# Designing a minibinder against MraZ

The target is the division/cell wall cluster transcriptional repressor MraZ from Brachymonas.

Target sequence: MLLEGASTIAVDAKGRIAIPARYRDDLEQVCEGKLHITRHFREDCLLLFPENEWVTFRTMVAAWPNSAAWQKRRILGNAMPVELDTASRILLSPDLREEVQMGREAKIIGNGSHFEIWDLALFKAKDAASMQQPDPEFLDNLSF

Starting binder sequence: SRAFEEAARFYLERFERIMSEYGEYLNEEERRFLYRWYNEFRRTGTRRALREYQYAVDLAIYLIEEAMKARARQ

Predicted starting complex, target first:
């Protein structure tokens, strides 16, 4: 299953987000609505994995070199299971929302095997900044 | 599929170029770890191995960037 597309969604007062309905059937079929959520090791966004994809990803992260111990800690230490409710919502814990400065609106983006979930304002700022080439010089030579 | 094969070749060539040009910024353990996932993907050619390899490339880019910043502060 290939997760693609982007949507702006609301974060309710309890910290729940509704996964867009277009993904519901695939998520029920592939992982029975069982997911895992964590934060990115570098970017201020959340990663939301179907449970089968999470198993693969966590195994890879667990093998990261010692020099990436803090990055590993950010991923594995923030990881928690979540499940779609009957309205296709998941709960974002207060700690996770604080980690990525999540406000009342989020951008959810399919990224192949998982979703990225950004605070909408942060996503817009990141997107605008990338147009001015804020990346290190060596990445410019590699991004063709 | 053909699309998968083209994506796989692109990512393998990208990693090879990164390591050739910037691999010196990584220590031996980091290089060994990254080459493990590169070689595993080359050997098996599976979509699972490709996804694991892509995450390893993302980590490599981050580690190189941090090493370059550290040298610049010296």
């Amino acid at each position: 299953m290939l997760l693609e597309g982007a949507s702006t969604i609301a974060v309710d007062a309890k910290g729940r987000i509704a996964i867009p309905a277009r993904y519901r059937d695939d998520l029920e079929q592939v992982c029975e609505g069982k997911l895992h959520i964590t934060r990115h090791f570098r970017e201020d966004c959340l990663l939301l994995f179907p449970e089968n994809e999470w198993v693969t990803f966590r195994t890879m992260v667990a093998a990261w070199p010692n020099s990436a111990a803090w990055q590993k800690r950010r991923i594995l230490g923030n990881a928690m299971p979540v499940e779609l409710d009957t309205a296709s919502r998941i709960l974002l814990s207060p700690d996770l929302r604080e980690e990525v400065q999540m406000g009342r609106e989020a951008k959810i983006i399919g990224n192949g095997s998982h979703f990225e979930i950004w605070d909408l304002a942060l996503f817009k700022a990141k997107d605008a900044a990338s147009m001015q080439q804020p990346d290190p010089e060596f990445l410019d030579n590699l991004s063709f | 599929s053909r699309a998968f094969e083209e994506a796989a070749r692109f990512y393998l060539e990208r990693f090879e170029r990164i390591m050739s040009e910037y691999g010196e910024y990584l220590n031996e353990e980091e290089r060994r770890f990254l080459y493990r996932w590169y070689n595993e993907f080359r050997r098996t050619g599976t979509r699972r191995a490709l996804r694991e390899y892509q995450y390893a490339v993302d980590l490599a880019i981050y580690l190189i960037e941090e090493a370059m910043k550290a040298r610049a502060r010296q």

All structures and outcomes described here are computed predictions, and none has been checked by experiment.

## Round 1: I18->L

The binder mutation I18->L is predicted to leave binding about the same. From helix 1, isoleucine and leucine both rest against target L142, so this greasy contact seems to accept either shape. The starting design remains the running best.

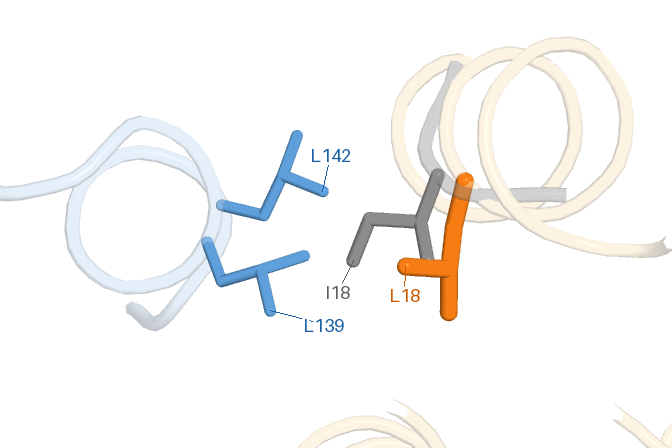
I18->L near target L139 and L142, with the old side chain in gray, the new one in orange and target residues in blue. Throughout, dashed lines are the polar contacts of just the one model drawn; the text goes by what most predictions agree on, which may be fewer bonds.

## Round 2: E52->P + L63->F

Together, E52->P + L63->F in helix 3 are predicted to weaken binding. In the running best, E52 lies against target T56 and M60, while L63 just grazes target S67. The mutant cannot be placed reliably on the target, so its contacts are unknown. Proline tends to disrupt helices and phenylalanine adds bulk, so either could be responsible. Neither is kept.

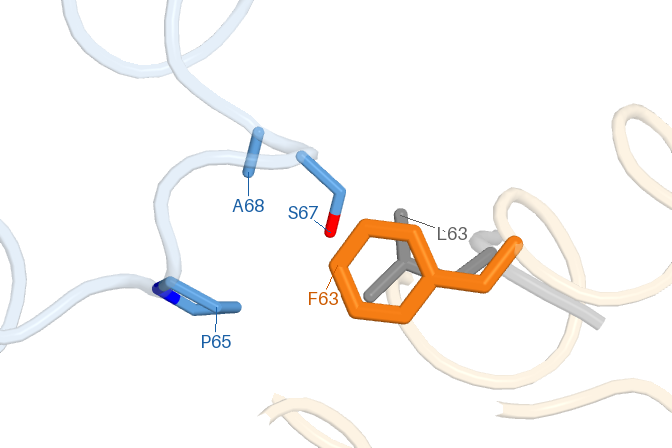
L63->F beside target P65, S67 and A68.

## Round 3: E29->K

With E29->K, the design is predicted to bind worse. The helix 2 glutamate sits against target P65 and N66 and forms a hydrogen bond with the N66 backbone. The lysine version has no dependable structure in the complex, but replacing a hydrogen bond acceptor with a positively charged donor plausibly breaks that link. E29 stays.

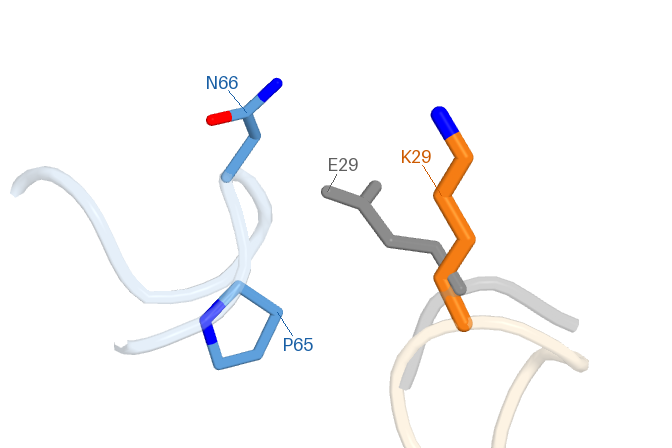
E29->K next to target P65 and N66.

## Round 4: L63->Y

L63->Y is predicted to destabilize the complex severely. The leucine makes only glancing contact with target S67, and with tyrosine the binding arrangement becomes uncertain. Both designs with an aromatic ring here have fared poorly, which suggests limited room beside the target loop, though only this round isolates the position. The mutation is dropped.

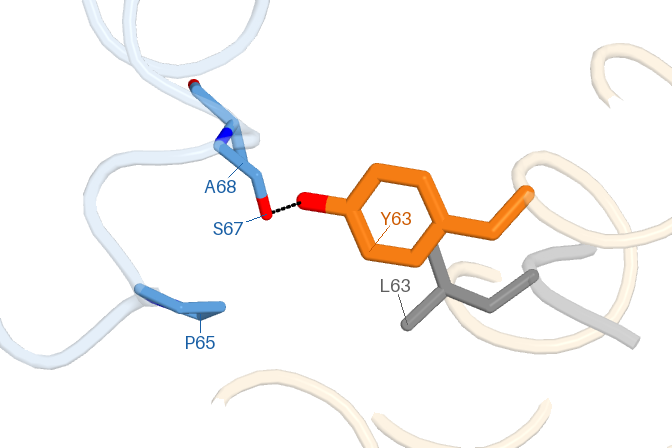
L63->Y beside target P65, S67 and A68.

## Round 5: E30->R + E65->D

The pair E30->R + E65->D is predicted to be highly damaging. Binder E30, in helix 2, touches target P65 and hydrogen bonds to target S67. Binder E65, in helix 3, forms a salt bridge with target R42 and contacts target P136.

No trustworthy complex emerges for the mutant. Reversing the charge at position 30 may spoil the hydrogen bond, and the shorter aspartate may fall short of target R42, but the effects cannot be separated. Both glutamates stay.

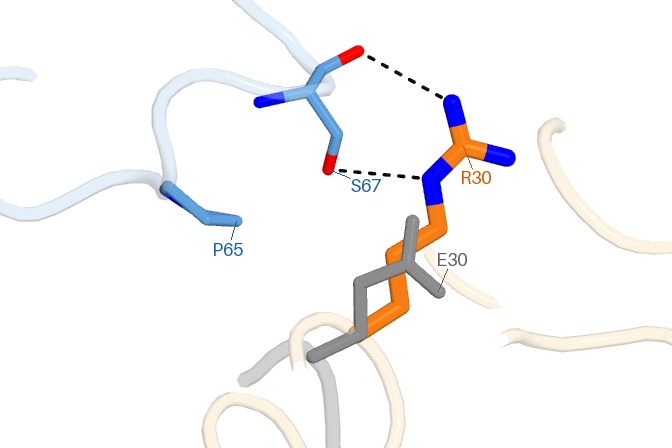
E30->R near target P65 and S67.

## Round 6: A56->G

A56->G is predicted to weaken binding greatly. This helix 3 alanine only brushes target M60, and the mutant's placement is unresolved, so contacts explain little. Glycine makes a backbone more flexible and may loosen the middle of a helix that presents many side chains to the target. The starting design is still the running best.

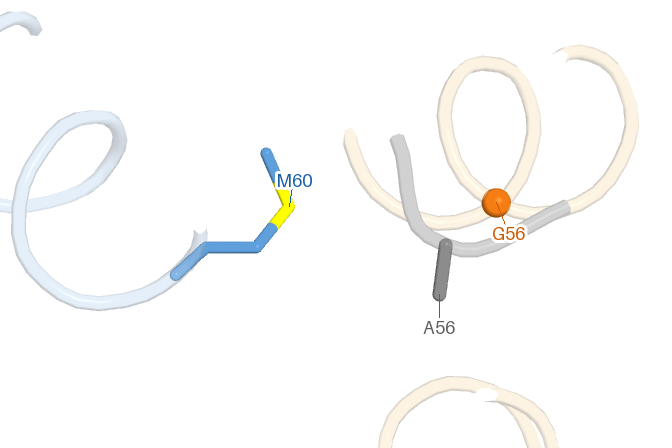
A56->G next to target M60.

## Round 7: W37->F

W37->F is predicted to strengthen binding. In helix 2, the old and new rings both lie against target M60, whose flexible, nonpolar side chain suits an aromatic partner. Elsewhere, binder R14 gains a hydrogen bond to the backbone of target N141, and binder Y22 reaches target L142. The smaller ring may let the surfaces settle together more comfortably. This design becomes the running best.

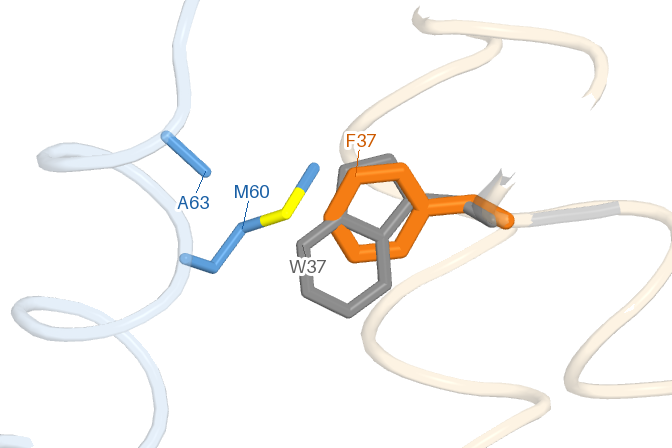
W37->F beside target M60 and A63.

## Round 8: I61->Q

I61->Q is predicted to be tolerated, with no clear change in binding. At this helix 3 position, isoleucine contacts target L142, whereas glutamine contacts target L139. Binder Y55 gains a hydrogen bond to target H114, while binder F33 loses touch with target M60. These shifts may roughly cancel, and the running best keeps I61.

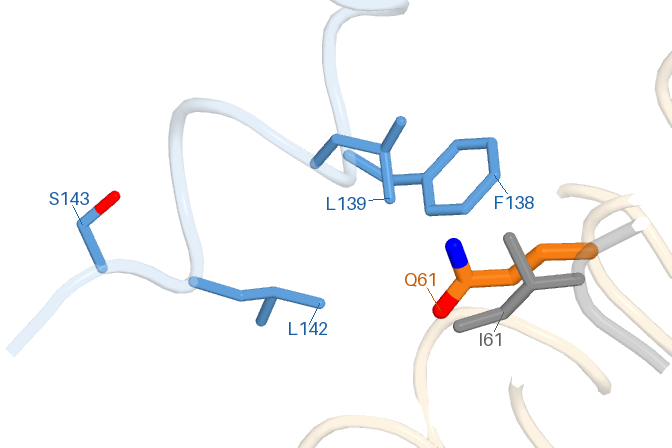
I61->Q among target F138, L139, L142 and S143.

## Round 9: G45->R

With G45->R, the design is predicted to bind about as well as before. The position lies in a binder loop, where neither residue makes lasting contact with the target, so the added charge has no evident partner. Binder M68 loses its contact with target F138 at little apparent cost. The mutation is not carried forward.

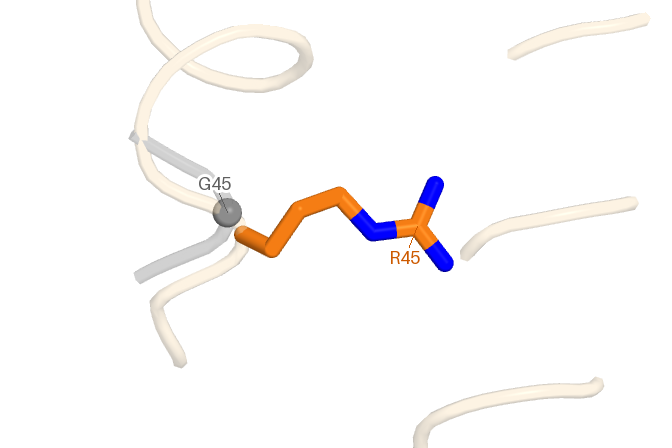
G45->R, with no target residue close enough to be drawn.

## Round 10: R14->L + L59->F

R14->L + L59->F is predicted to stabilize the complex. In helix 1, R14 hydrogen bonds to the backbone of target N141 and L142, and leucine trades those bonds for nonpolar contacts with target L142 and F144. In helix 3, F59 keeps the old leucine's contacts with target F41, W64 and A68, though not P65.

Binder R17 now bonds to the backbone of target N141, binder F37 reaches target A63, and binder R48 swaps contact with target T56 for a hydrogen bond to T59. Better packing against the target's aromatic residues is a plausible explanation, but neither mutation can be credited alone. Both join the running best.

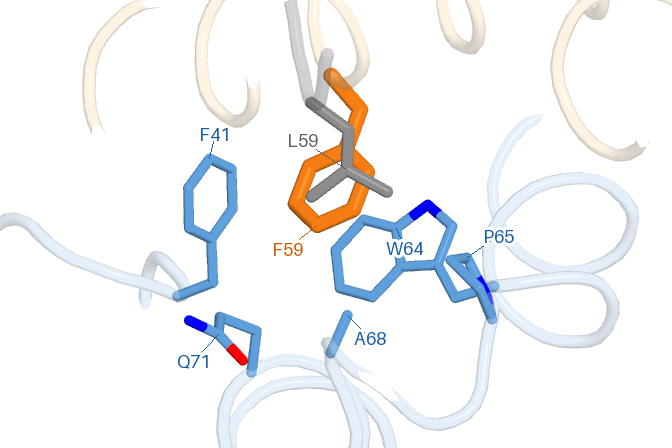
L59->F among target F41, W64, P65, A68 and Q71.

## Round 11: E52->A + Y55->T

The design carrying E52->A + Y55->T is predicted to bind far worse. In helix 3 of the running best, E52 meets target T56 and T59. Binder Y55 spreads across target E53, T56, F57 and M60 and hydrogen bonds to E53 and S113. The mutant's contacts cannot be assigned with confidence, but shortening both side chains probably leaves this patch poorly covered. The pair is discarded.

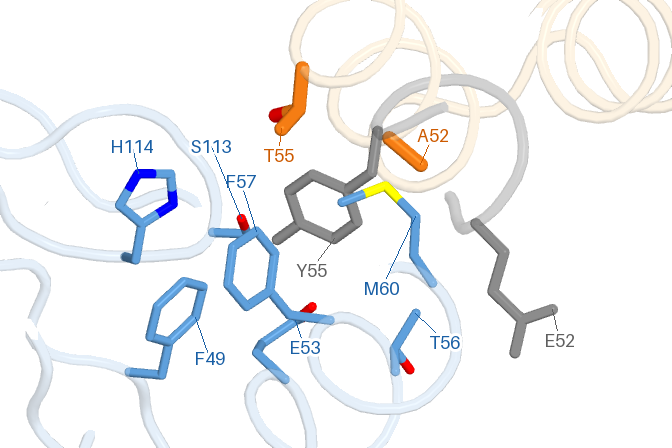
E52->A + Y55->T near target residues including E53, T56, F57, M60 and S113.

## Round 12: D58->V

D58->V is predicted to be advantageous. The helix 3 aspartate has no consistent partner on the target, whereas valine sits against target F144. A nonpolar side chain is a more natural neighbor for that ring than a charged one, and the benefit apparently outweighs some losses. Binder F10 and I61 lose contact with target F144 and F138, respectively, and binder R17 gives up its bond to target N141. V58 is carried forward.

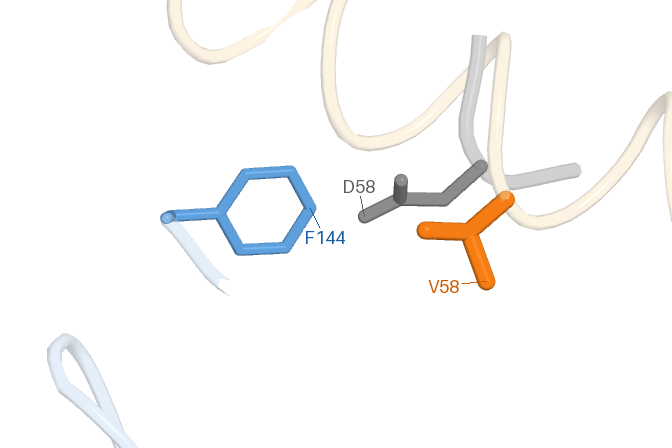
D58->V next to target F144.

## Round 13: A67->G

With A67->G, the design is predicted to bind better. Neither residue, toward the end of helix 3, holds a steady contact with the target. Binder E29 gains a further hydrogen bond to target N66, but it lies on another helix, and the contacts do not explain how the glycine helps. G67 enters the running best.

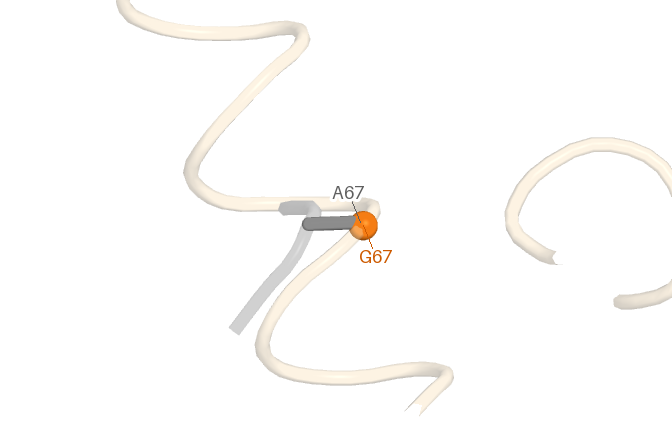
A67->G, with no target residue near enough to be shown.

## Round 14: Y55->E

Y55->E is predicted to weaken binding sharply. The tyrosine hydrogen bonds to target E53 and S113 and covers target T56, F57, M60 and now F144, while glutamate retains only M60. Binder R48 and E52 also lose their hold on target T59, and binder R51 loses its bond to target S113.

New contacts from binder F10 to target S143 and binder I64 to target F138 do not compensate. Losing the ring is a likely cause, perhaps compounded by a negative charge near target E53. Y55 stays.

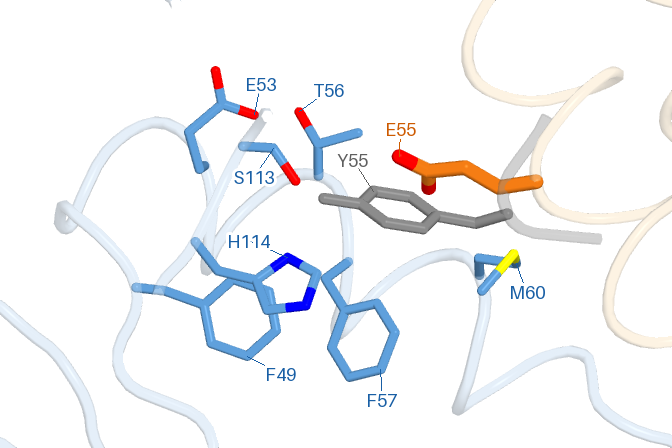
Y55->E near target residues including E53, T56, F57, M60 and S113.

## Round 15: F59->W

F59->W is predicted to be severely damaging. The phenylalanine nestles among target F41, W64, A68 and Q71, and the tryptophan version yields no convincing bound structure. Since both leucine and phenylalanine fit here, the larger double ring probably exceeds the available space. The running best keeps F59.

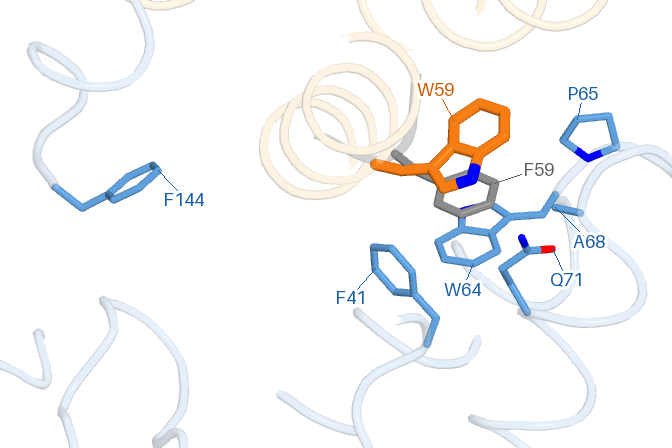
F59->W among target residues including F41, W64, A68 and Q71.

## Round 16: R36->A

R36->A is predicted to make little difference to binding. The helix 2 arginine only skims target A63, and alanine has no persistent target contact. Elsewhere, binder R51 picks up target T56. The long side chain at position 36 appears dispensable, but removing it offers no clear gain, so the running best is unchanged.

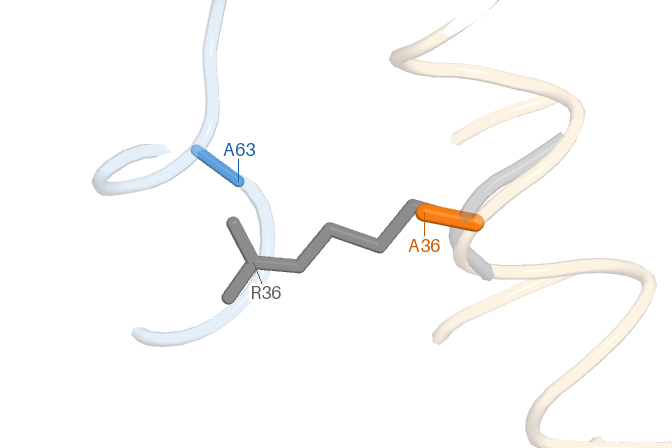
R36->A near target A63.

## Round 17: Y55->I

Y55->I is predicted to destabilize the complex greatly. Isoleucine preserves the nonpolar contacts with target F57, M60 and F144, but lacks tyrosine's hydrogen bonds to target E53 and S113 and its contact with T56. Binder R48 and E52 again lose target T59, although E52 gains target M60. Hydrophobicity alone seems insufficient here, and the site probably depends on tyrosine's combination of a broad ring and a polar tip. The mutation is dropped.

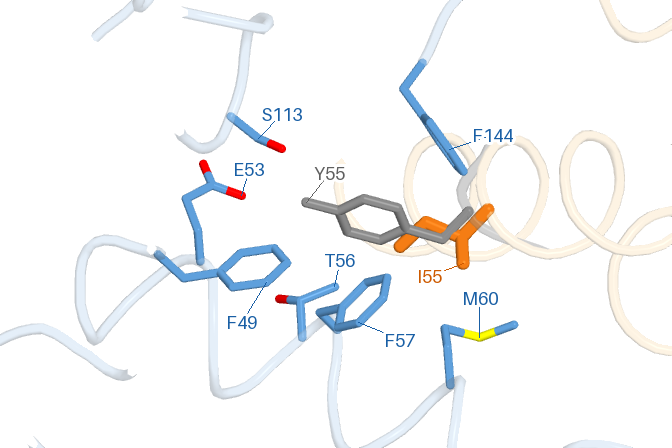
Y55->I near target residues including E53, F57, M60, S113 and F144.

## The final design

The best design overall carries R14->L + W37->F + D58->V + L59->F + A67->G. It is predicted to bind far better than the starting design, and its interface is modelled with confidence.

Final binder sequence: SRAFEEAARFYLELFERIMSEYGEYLNEEERRFLYRFYNEFRRTGTRRALREYQYAVVFAIYLIEEGMKARARQ

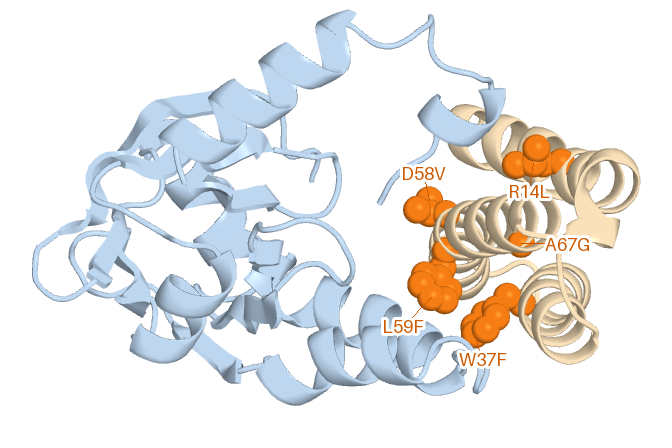
The whole final complex, with the target in pale blue, the binder in pale orange and the side chains that differ from the start as orange spheres.

## What MraZ wants from a binder

The predictions favor an interface built around well-fitted aromatic residues on binder helix 3. Position 55 calls for tyrosine, which covers target F57 and M60 while bonding to target E53 and S113. Position 59 accommodates leucine or phenylalanine against target F41, W64 and A68, and binder Y62, never varied here, contacts target F41, R42 and Q71.

Nonpolar side chains are favored around this core. On binder helix 2, F33 and F37 cover target M60 and A63, with phenylalanine preferred over tryptophan at 37. Binder V58 and I61 meet the target's hydrophobic tail, although 61 also tolerates glutamine. Binder L14 may help, but it arrives together with F59 and is not among the final design's steady contacts.

The predictions also favor keeping the surrounding polar links: binder E29 and E30 to target N66 and S67, binder E65 to target R42, and binder R48 and R51 to target T59 and E53. Of these binder residues, only E29 is mutated on its own.

The binder changes to avoid are smaller substitutes for Y55, tryptophan at 59, tyrosine and perhaps other rings at 63, and a positive charge at 29 or possibly 30. Glycine depends on location: it is predicted to help at 67, but to be very costly at 56, in the middle of the main binding helix, where proline at 52 is also suspect.